# Shaping a minibinder against a ribosome-associated protein

The starting design was a helical minibinder of 93 residues, set against an HPF/RaiA family ribosome-associated protein from Actinomycetota. Every structure and every change in binding described here came from computation, and none was measured at the bench.

Target sequence: MTLPDELSIVDQTLRIGAGVEPSERPAIVEHWTSLDHRLRSFDPAAVELQLTVKERDTPSQKATLEAWIAGFPRLVATSHRTDFDAAMMEVRDDLIRQITDTKQRTEPRNNKHRRDTTRHG

Starting design: SKLDEFERLIERGHEASQARDQEAEERVDRELKAFLESLSEEERDEIVRNAPRFAKRFYMYFYRFMLRMIREGIYPDLTEQEFAELMKRIKQQ

Predicted complex (target, then binder):
Amino acid sequence: MTLPDELSIVDQTLRIGAGVEPSERPAIVEHWTSLDHRLRSFDPAAVELQLTVKERDTPSQKATLEAWIAGFPRLVATSHRTDFDAAMMEVRDDLIRQITDTKQRTEPRNNKHRRDTTRHG
Amino acid sequence: SKLDEFERLIERGHEASQARDQEAEERVDRELKAFLESLSEEERDEIVRNAPRFAKRFYMYFYRFMLRMIREGIYPDLTEQEFAELMKRIKQQ
């Protein structure tokens, strides 16, 4: 009861970069079901994800997950965990949090909207 | 026509994207960008006016490519949000 096409926005939009083998993509997509759920309110065509991992399996490992979503600033999640699977979970969760925070900034509640004014220019 | 040529390039980009062939997709992206840069402003506007033609067959690649062109300044009078709204309406037809 999992894995249908409707759960695959991540699969449709994720580009794998350095440090990750194409054969690993299905497992990453599977582990990122929670990110897929967060992204369901967006058109998949308006989303790009890029995952790269530098110095994999060393103490200096750095995973970077970038997201471009129409109307959002570029979002960047990083992890320095040395366990690859833990790094994948950390960047996933960080990106979910950033997406949630960005959506809240565009739908203000009474207490969160200061005097306005964002910018004058 | 220019619309026919754009459509053939978009189709190649769509095919590269479906195949997960990032190198091929990057080559098509460069060709498409160069093609758009070779057009007059009116010809570029005509491509946007015909978005339903490209979206019905090549929705995801066309949409992502056009968002990148907007970000790169190829369509300075069109915002990402306006284009996203257009694409959502096309999808809902």

The binder's fourth helix made most of the contact. Its Y59, M60, Y63 and L67 lay along a target loop running from D43 to A46, while R64, R68 and R71 reached the target's strand residues E48 and W68. To one side, binder R20 and E25 formed salt bridges with target D11 and R15, respectively. From the fifth helix, binder K91 paired with target D43.

Each step applied one or more swaps to the running best, initially this design.

## Around target E48 and A70

Step 1 combined Q22M+R64Y+R68H. Binder Q22 had only grazed target R15 and I16, R64 had rested on target E48, and R68 had formed a salt bridge with that glutamate while lying near the target's positively charged R15.

The combination was predicted to impair binding severely. The variant could not be placed reliably on the target, leaving no new contacts to read. Removing two positive charges beside E48 was a plausible cause, but the swaps could not be judged separately.

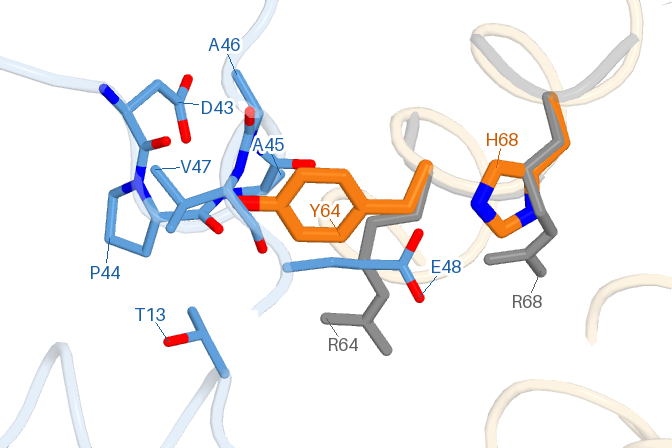
R64Y+R68H laid onto the earlier pose near target D43 to E48, with old side chains in gray, new ones in orange and target residues in blue. Throughout, dashed lines are the polar contacts of just the one model drawn; some don't hold up in repeat predictions, and the text doesn't count them.

Step 2 made a single swap, R68Q, exchanging the binder arginine that paired with target E48 for a neutral amide. This was predicted to diminish binding sharply, and no dependable pose emerged. Glutamine can make hydrogen bonds but is shorter and uncharged, so arginine's charge, its reach or both probably mattered.

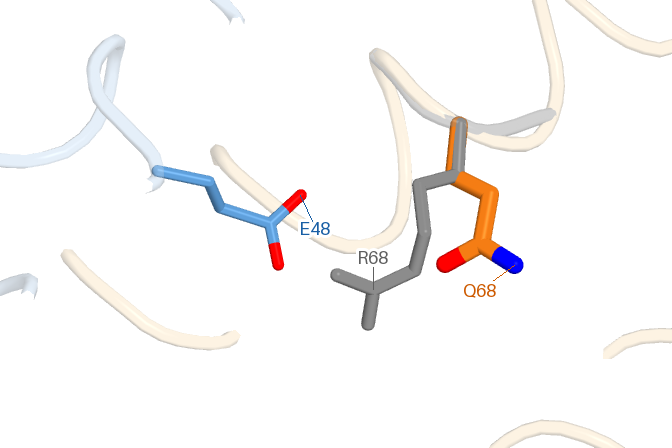
R68Q laid onto the earlier pose, beside target E48.

Step 3 moved to the binder's fifth helix with E80A. The glutamate had brushed the target's loop residues A70 and G71.

The swap was predicted to improve binding and entered the running best. The alanine kept only a light touch on A70, so the contacts explained little. Perhaps it helped to remove a charge that had no partner on this small, uncharged patch.

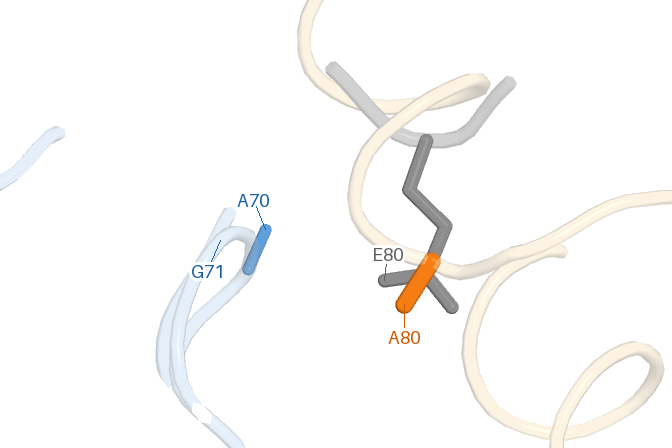
E80A beside target A70 and G71.

Step 4 reversed a charge with R68E, at the binder arginine that bridged to target E48 and lay near target R15. It was predicted to be very harmful, and the binder's placement became uncertain. A glutamate might in principle have paired with R15, but it would also have faced the negative E48. As with glutamine, the lost salt bridge was the likely problem.

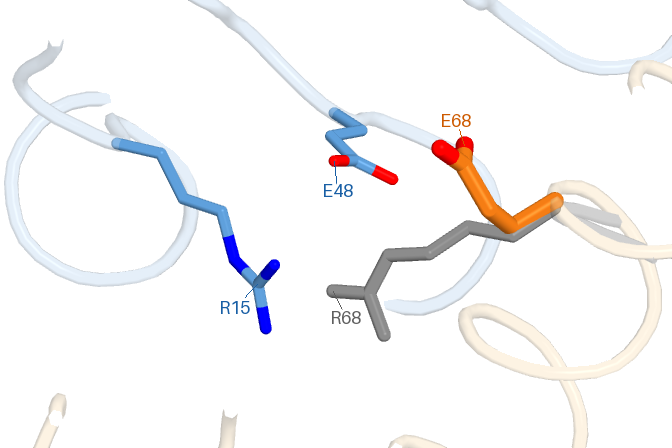
R68E laid onto the earlier pose, with target R15 and E48.

## Along the target loop from D43 to A46

Step 5 introduced Y63M, where the binder's tyrosine had lain against target A45 and A46. Methionine was predicted to boost binding, and the running best now carried Y63M+E80A.

The new side chain touched the same two alanines. Since its partners were unchanged, the gain may have come from fit: a slimmer side chain could let the helix settle against the loop more easily than a rigid aromatic ring did.

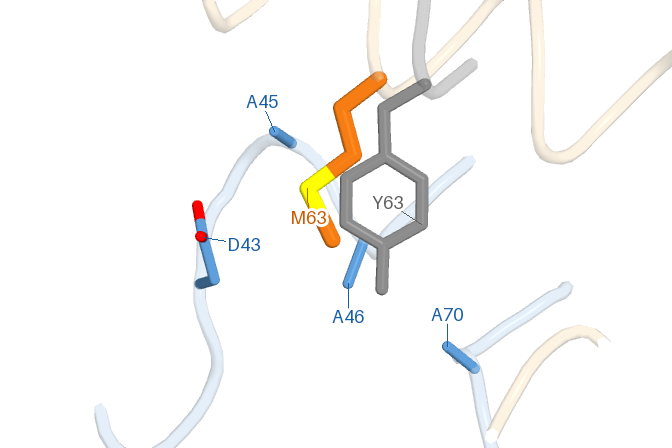
Y63M with target D43, A45, A46 and A70.

One helical turn along, step 6 tried L67I. The binder's leucine had contacted target A46 and A70. Although isoleucine is its isomer, the swap was predicted to impair binding greatly.

I67 kept A46 but lost A70. Elsewhere, binder M60 left target Q12, binder M63 left target A46, and binder Q81 gained target G71. Isoleucine branches closer to the backbone and may have seated the helix differently, though these shifts did not establish the cause.

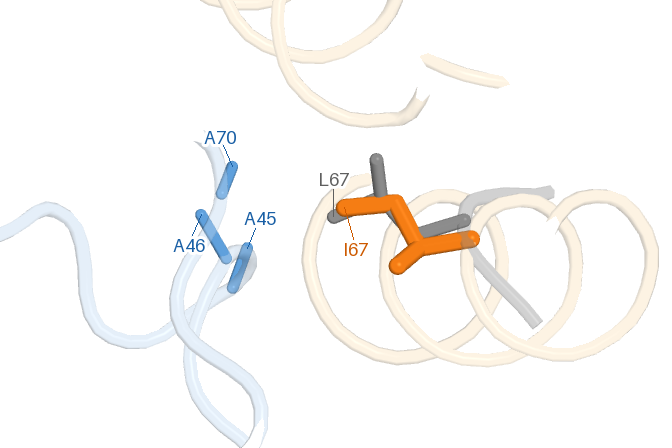
L67I with target A45, A46 and A70.

Step 7 brought M60G+R68H+A80I. Binder M60 had nestled against target Q12, P44 and A45, R68 had paired with target E48, and A80 by now rested on target A70.

Together the swaps were predicted to diminish binding heavily, with no trustworthy arrangement of the two chains. Glycine removed a packing side chain, the mostly neutral histidine was a poor stand-in for arginine, and isoleucine added bulk. Any of these could have contributed.

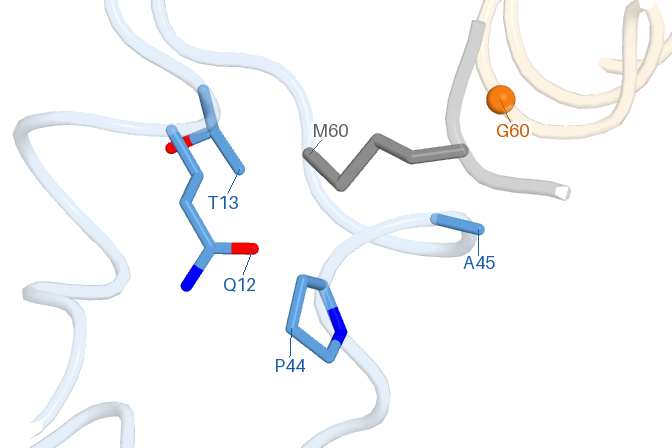
M60G with target Q12, T13, P44 and A45.

## The polar contacts at target D11, R15, D43 and E48

Step 8 was E26L+R64K+R71K. In the running best, binder E26 formed a salt bridge with target R15. Binder R64 hydrogen-bonded to the backbone of target Q12 and touched A45, while binder R71 paired with target E48 and leaned on W68.

This set was predicted to be strongly harmful, and it gave no reliable pose. Lysine keeps arginine's charge but lacks its flat, hydrogen-bonding guanidinium group. That difference may have mattered, as may the loss of the acid at position 26.

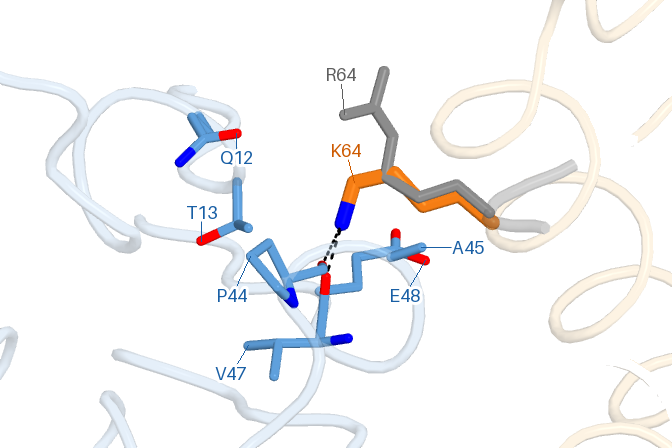
R64K with target Q12, P44, A45 and E48.

In step 9 the swaps were R20H+Q22K+D29E. Binder R20 had held target D11 through a salt bridge and a hydrogen bond to its backbone. Binder Q22 had lain on target R15 and bonded to the backbone of I16, and binder D29 had paired with R15.

The trio was predicted to impair binding badly, leaving the new contacts unresolved. Histidine may have lost the grip on D11, or lysine may have been repelled by R15.

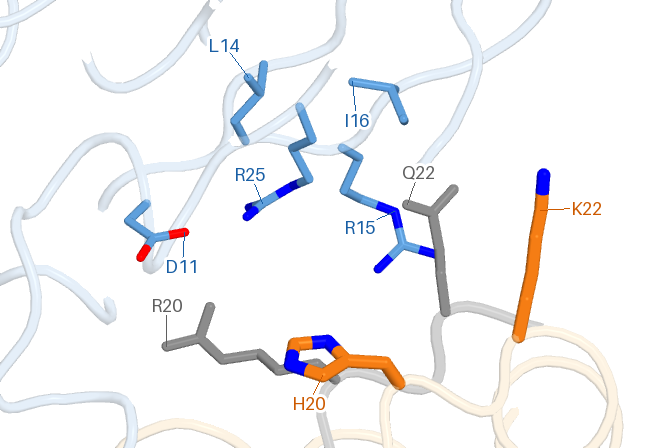
R20H+Q22K with target D11, R15, I16 and R25.

Step 10 applied Y59K+R71W+K91H. Binder Y59 had hydrogen-bonded to target D43 and lain against both D43 and A45. Binder R71 had engaged target E48 and W68, and K91 by now only skimmed target D43.

These swaps were predicted to diminish binding steeply, and the complex could not be modelled with confidence. They replaced partners of two target acids at once, a reasonable explanation that singled out no one swap.

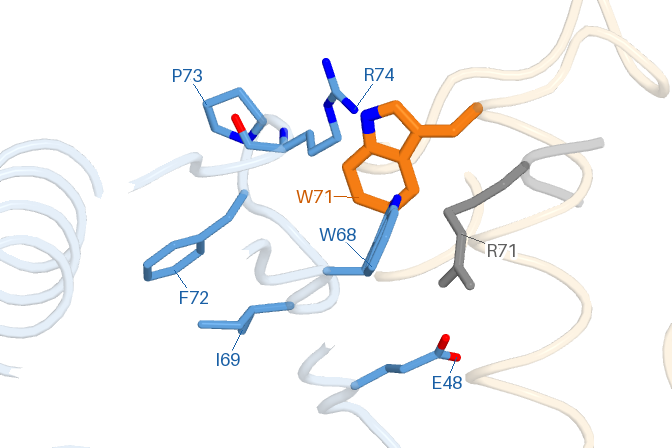
R71W with target E48, W68 and nearby residues, including P73 and R74.

Step 11 changed one residue, R20E. The binder's arginine had gripped target D11 while sitting close to a like charge, target R25.

The reversal was predicted to be highly harmful, with no credible pose. The situation resembled position 68, where an arginine also sat between a target acid and a target base. In both places, pairing with the acid apparently counted for more than avoiding the base.

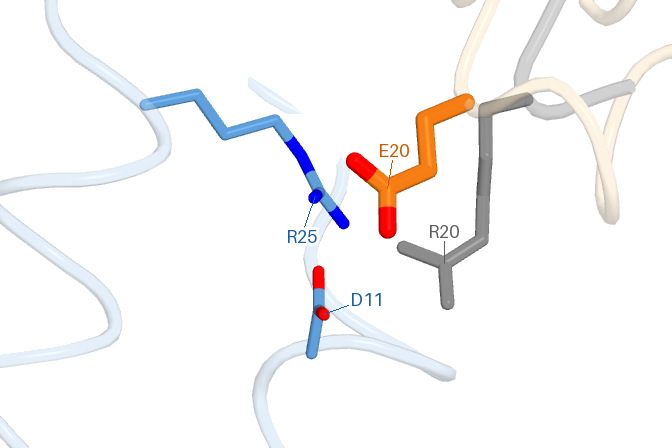
R20E with target D11 and R25.

## The central helix and its surroundings

Step 12 tried L86R, at a fifth-helix binder position with no lasting target contact. It was predicted to be harmless but no real help, and the running best stayed as it was.

The arginine also stayed clear of the target. Binder Q81 gained target G71, while binder E26, M63 and L67 lost target R15, A46 and A70, respectively. The latter two losses had also appeared with L67I, so they were unlikely to explain that earlier result alone.

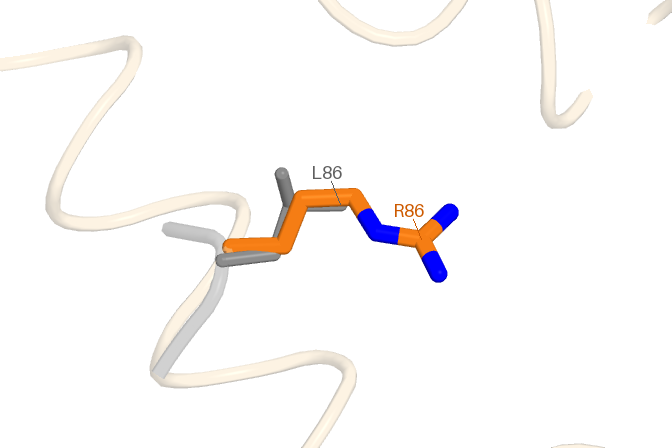
L86R, with no target residue close enough to draw.

In step 13, Q18K altered a residue on the binder's first helix that had no steady partner on the target. Binding was predicted to stay about the same, and the swap was not kept. Lysine found no partner either. The bridge from binder E26 to target R15 disappeared again, which suggested that it was dispensable.

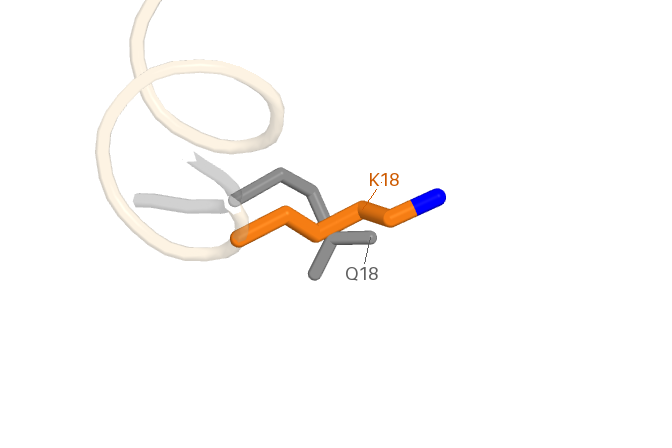
Q18K, with no target residue close enough to draw.

Step 14 combined E25H+R64I+R71I. Binder E25 had paired with target R15, R64 had engaged target Q12 and A45, and R71 had met target E48 and W68.

The set was predicted to impair binding drastically, and no convincing placement was found. Isoleucine's side chain can form neither hydrogen bonds nor salt bridges, and histidine cannot replace a negative charge. Lost polar contacts were therefore a likely cause, with each swap's share unknown.

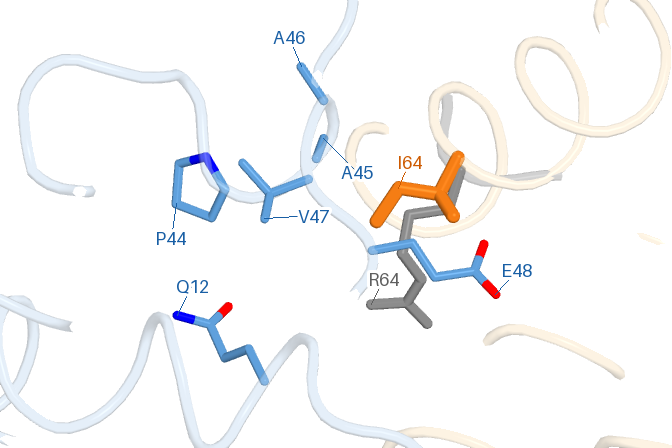
R64I laid onto the earlier pose, near target Q12, A45 and E48.

Step 15 made P52A in the binder's third helix, where the proline had no persistent target contact. The swap was predicted to leave binding essentially unchanged and was not carried forward. Alanine likewise stayed off the target, and the binder seemed to tolerate losing proline's backbone constraint here.

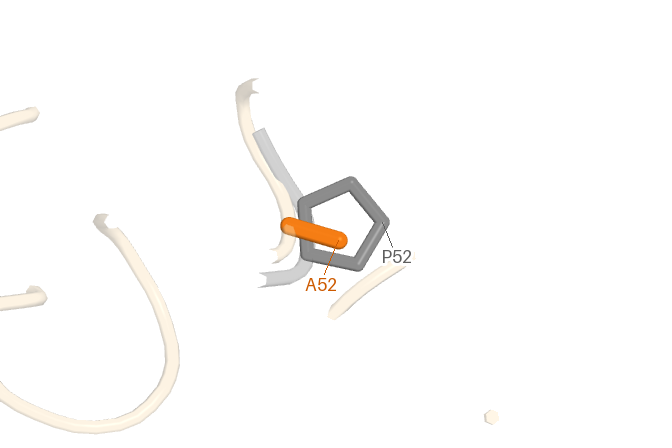
P52A, with no target residue close enough to draw.

Step 16 returned to the binder arginine between target E48 and R15 with R68N. Asparagine was predicted to diminish binding severely, and the pose was again uncertain. Glutamine, glutamate and asparagine had now each given this result alone, consistent with a need for a long, positive side chain opposite E48.

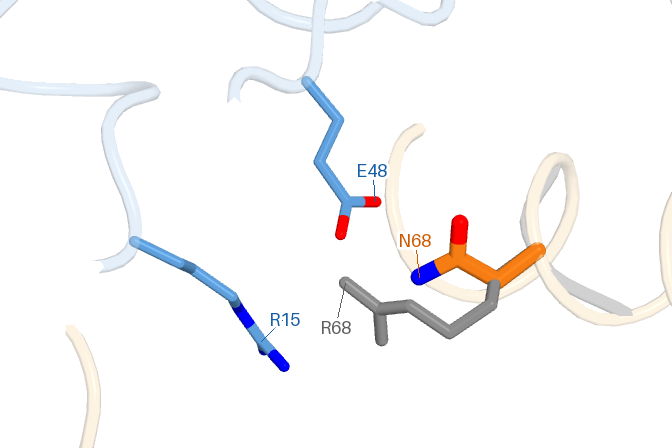
R68N laid onto the earlier pose, with target R15 and E48.

Step 17 joined D45Q+M63G+L86R. Binder D45 and L86 had no steady target contacts, whereas M63 had covered target A45 and A46. The combination was predicted to improve binding, and all three swaps entered the running best alongside E80A.

Binder Q45 and R86 stayed off the target, and G63 only grazed target A45. Binder E26 lost target R15, and L67 lost target A70. Less bulk at position 63 may have let the helix sit closer, which would fit the earlier move from tyrosine to methionine. Still, although L86R alone had been neutral, neither D45Q nor M63G was tried separately, so the credit belonged to the set.

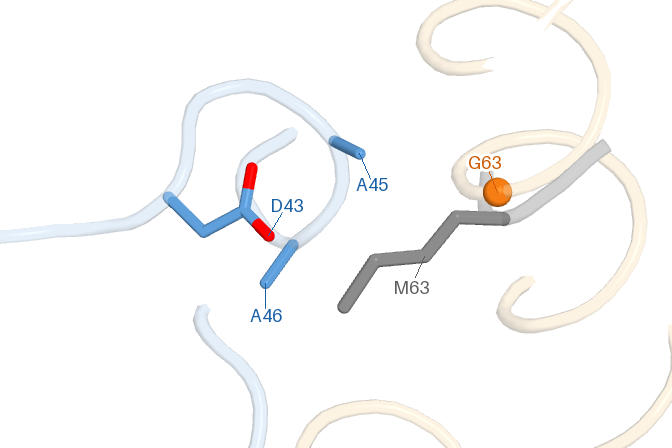
M63G with target D43, A45 and A46.

Step 18 removed a single hydroxyl with Y59F. The binder's tyrosine had hydrogen-bonded to target D43 and rested against D43 and A45. The change was predicted to be very harmful.

Phenylalanine kept the packing but lost the hydrogen bond. Farther away, binder R20 lost its packing on target D11 and its bond to that residue's backbone. The hydroxyl probably anchored the helix to D43 and may have helped orient the whole binder.

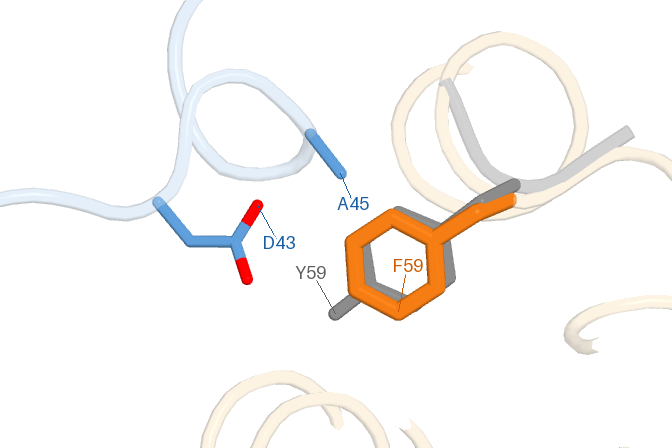
Y59F with target D43 and A45.

Step 19 tested R64E+R71K+K88R. Binder R64 had bonded to the backbone of target Q12 and lain against target A45, with which it also shared a backbone-to-backbone hydrogen bond. Binder R71 had engaged target E48 and W68, and K88 had touched target D43.

The swaps were predicted to impair binding greatly, with no reliable pose. A new negative charge near target E48 was one plausible cause, though the two charge-preserving swaps could also have contributed.

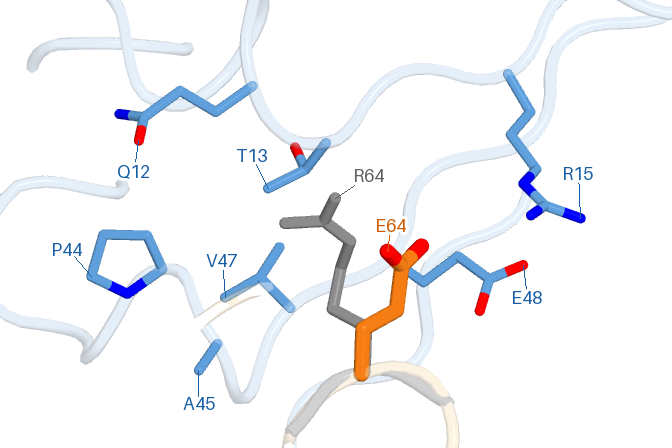
R64E laid onto the earlier pose, near target Q12, R15, A45 and E48.

## The whole interface

The overall best was the design from step 17, carrying D45Q+M63G+E80A+L86R. Together these swaps were predicted to improve binding greatly over the start, and the interface was modelled with confidence.

Final design: SKLDEFERLIERGHEASQARDQEAEERVDRELKAFLESLSEEERQEIVRNAPRFAKRFYMYFGRFMLRMIREGIYPDLTAQEFAERMKRIKQQ

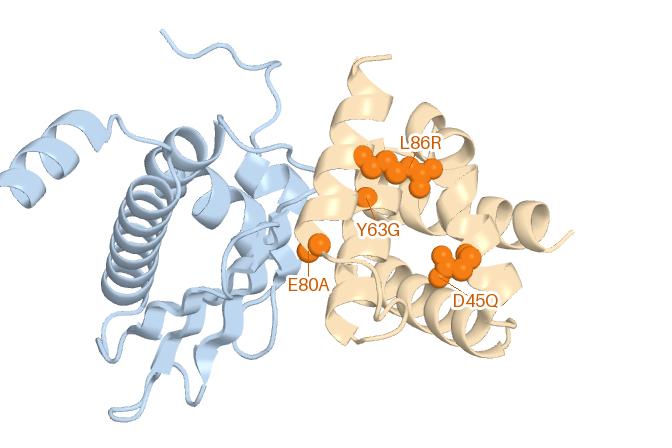
The final complex, with the target in pale blue, the binder in pale orange and the side chains that differ from the start as orange spheres.

So what did this target want from a binder? The predictions most clearly favored three polar anchors, each supported by single swaps: arginine at binder position 20 for target D11, tyrosine with its hydroxyl at 59 for target D43, and arginine at 68 for target E48. They also favored leucine over isoleucine at 67, against target A46.

Other contacts were changed only in combination, so their importance was less certain. Binder M60 and R64 met target Q12 and A45, R71 spanned target E48 and W68, and Q22, E25 and D29 surrounded target R15.

Beside the target's alanine-bearing loops, the predictions favored smaller, uncharged residues: alanine at binder position 80, and methionine or, as part of a set, glycine at 63. They argued against restoring the glutamate or the aromatic ring at those positions, and most strongly against branching near the backbone at 67 or taking away the partners of target D11, D43 and E48.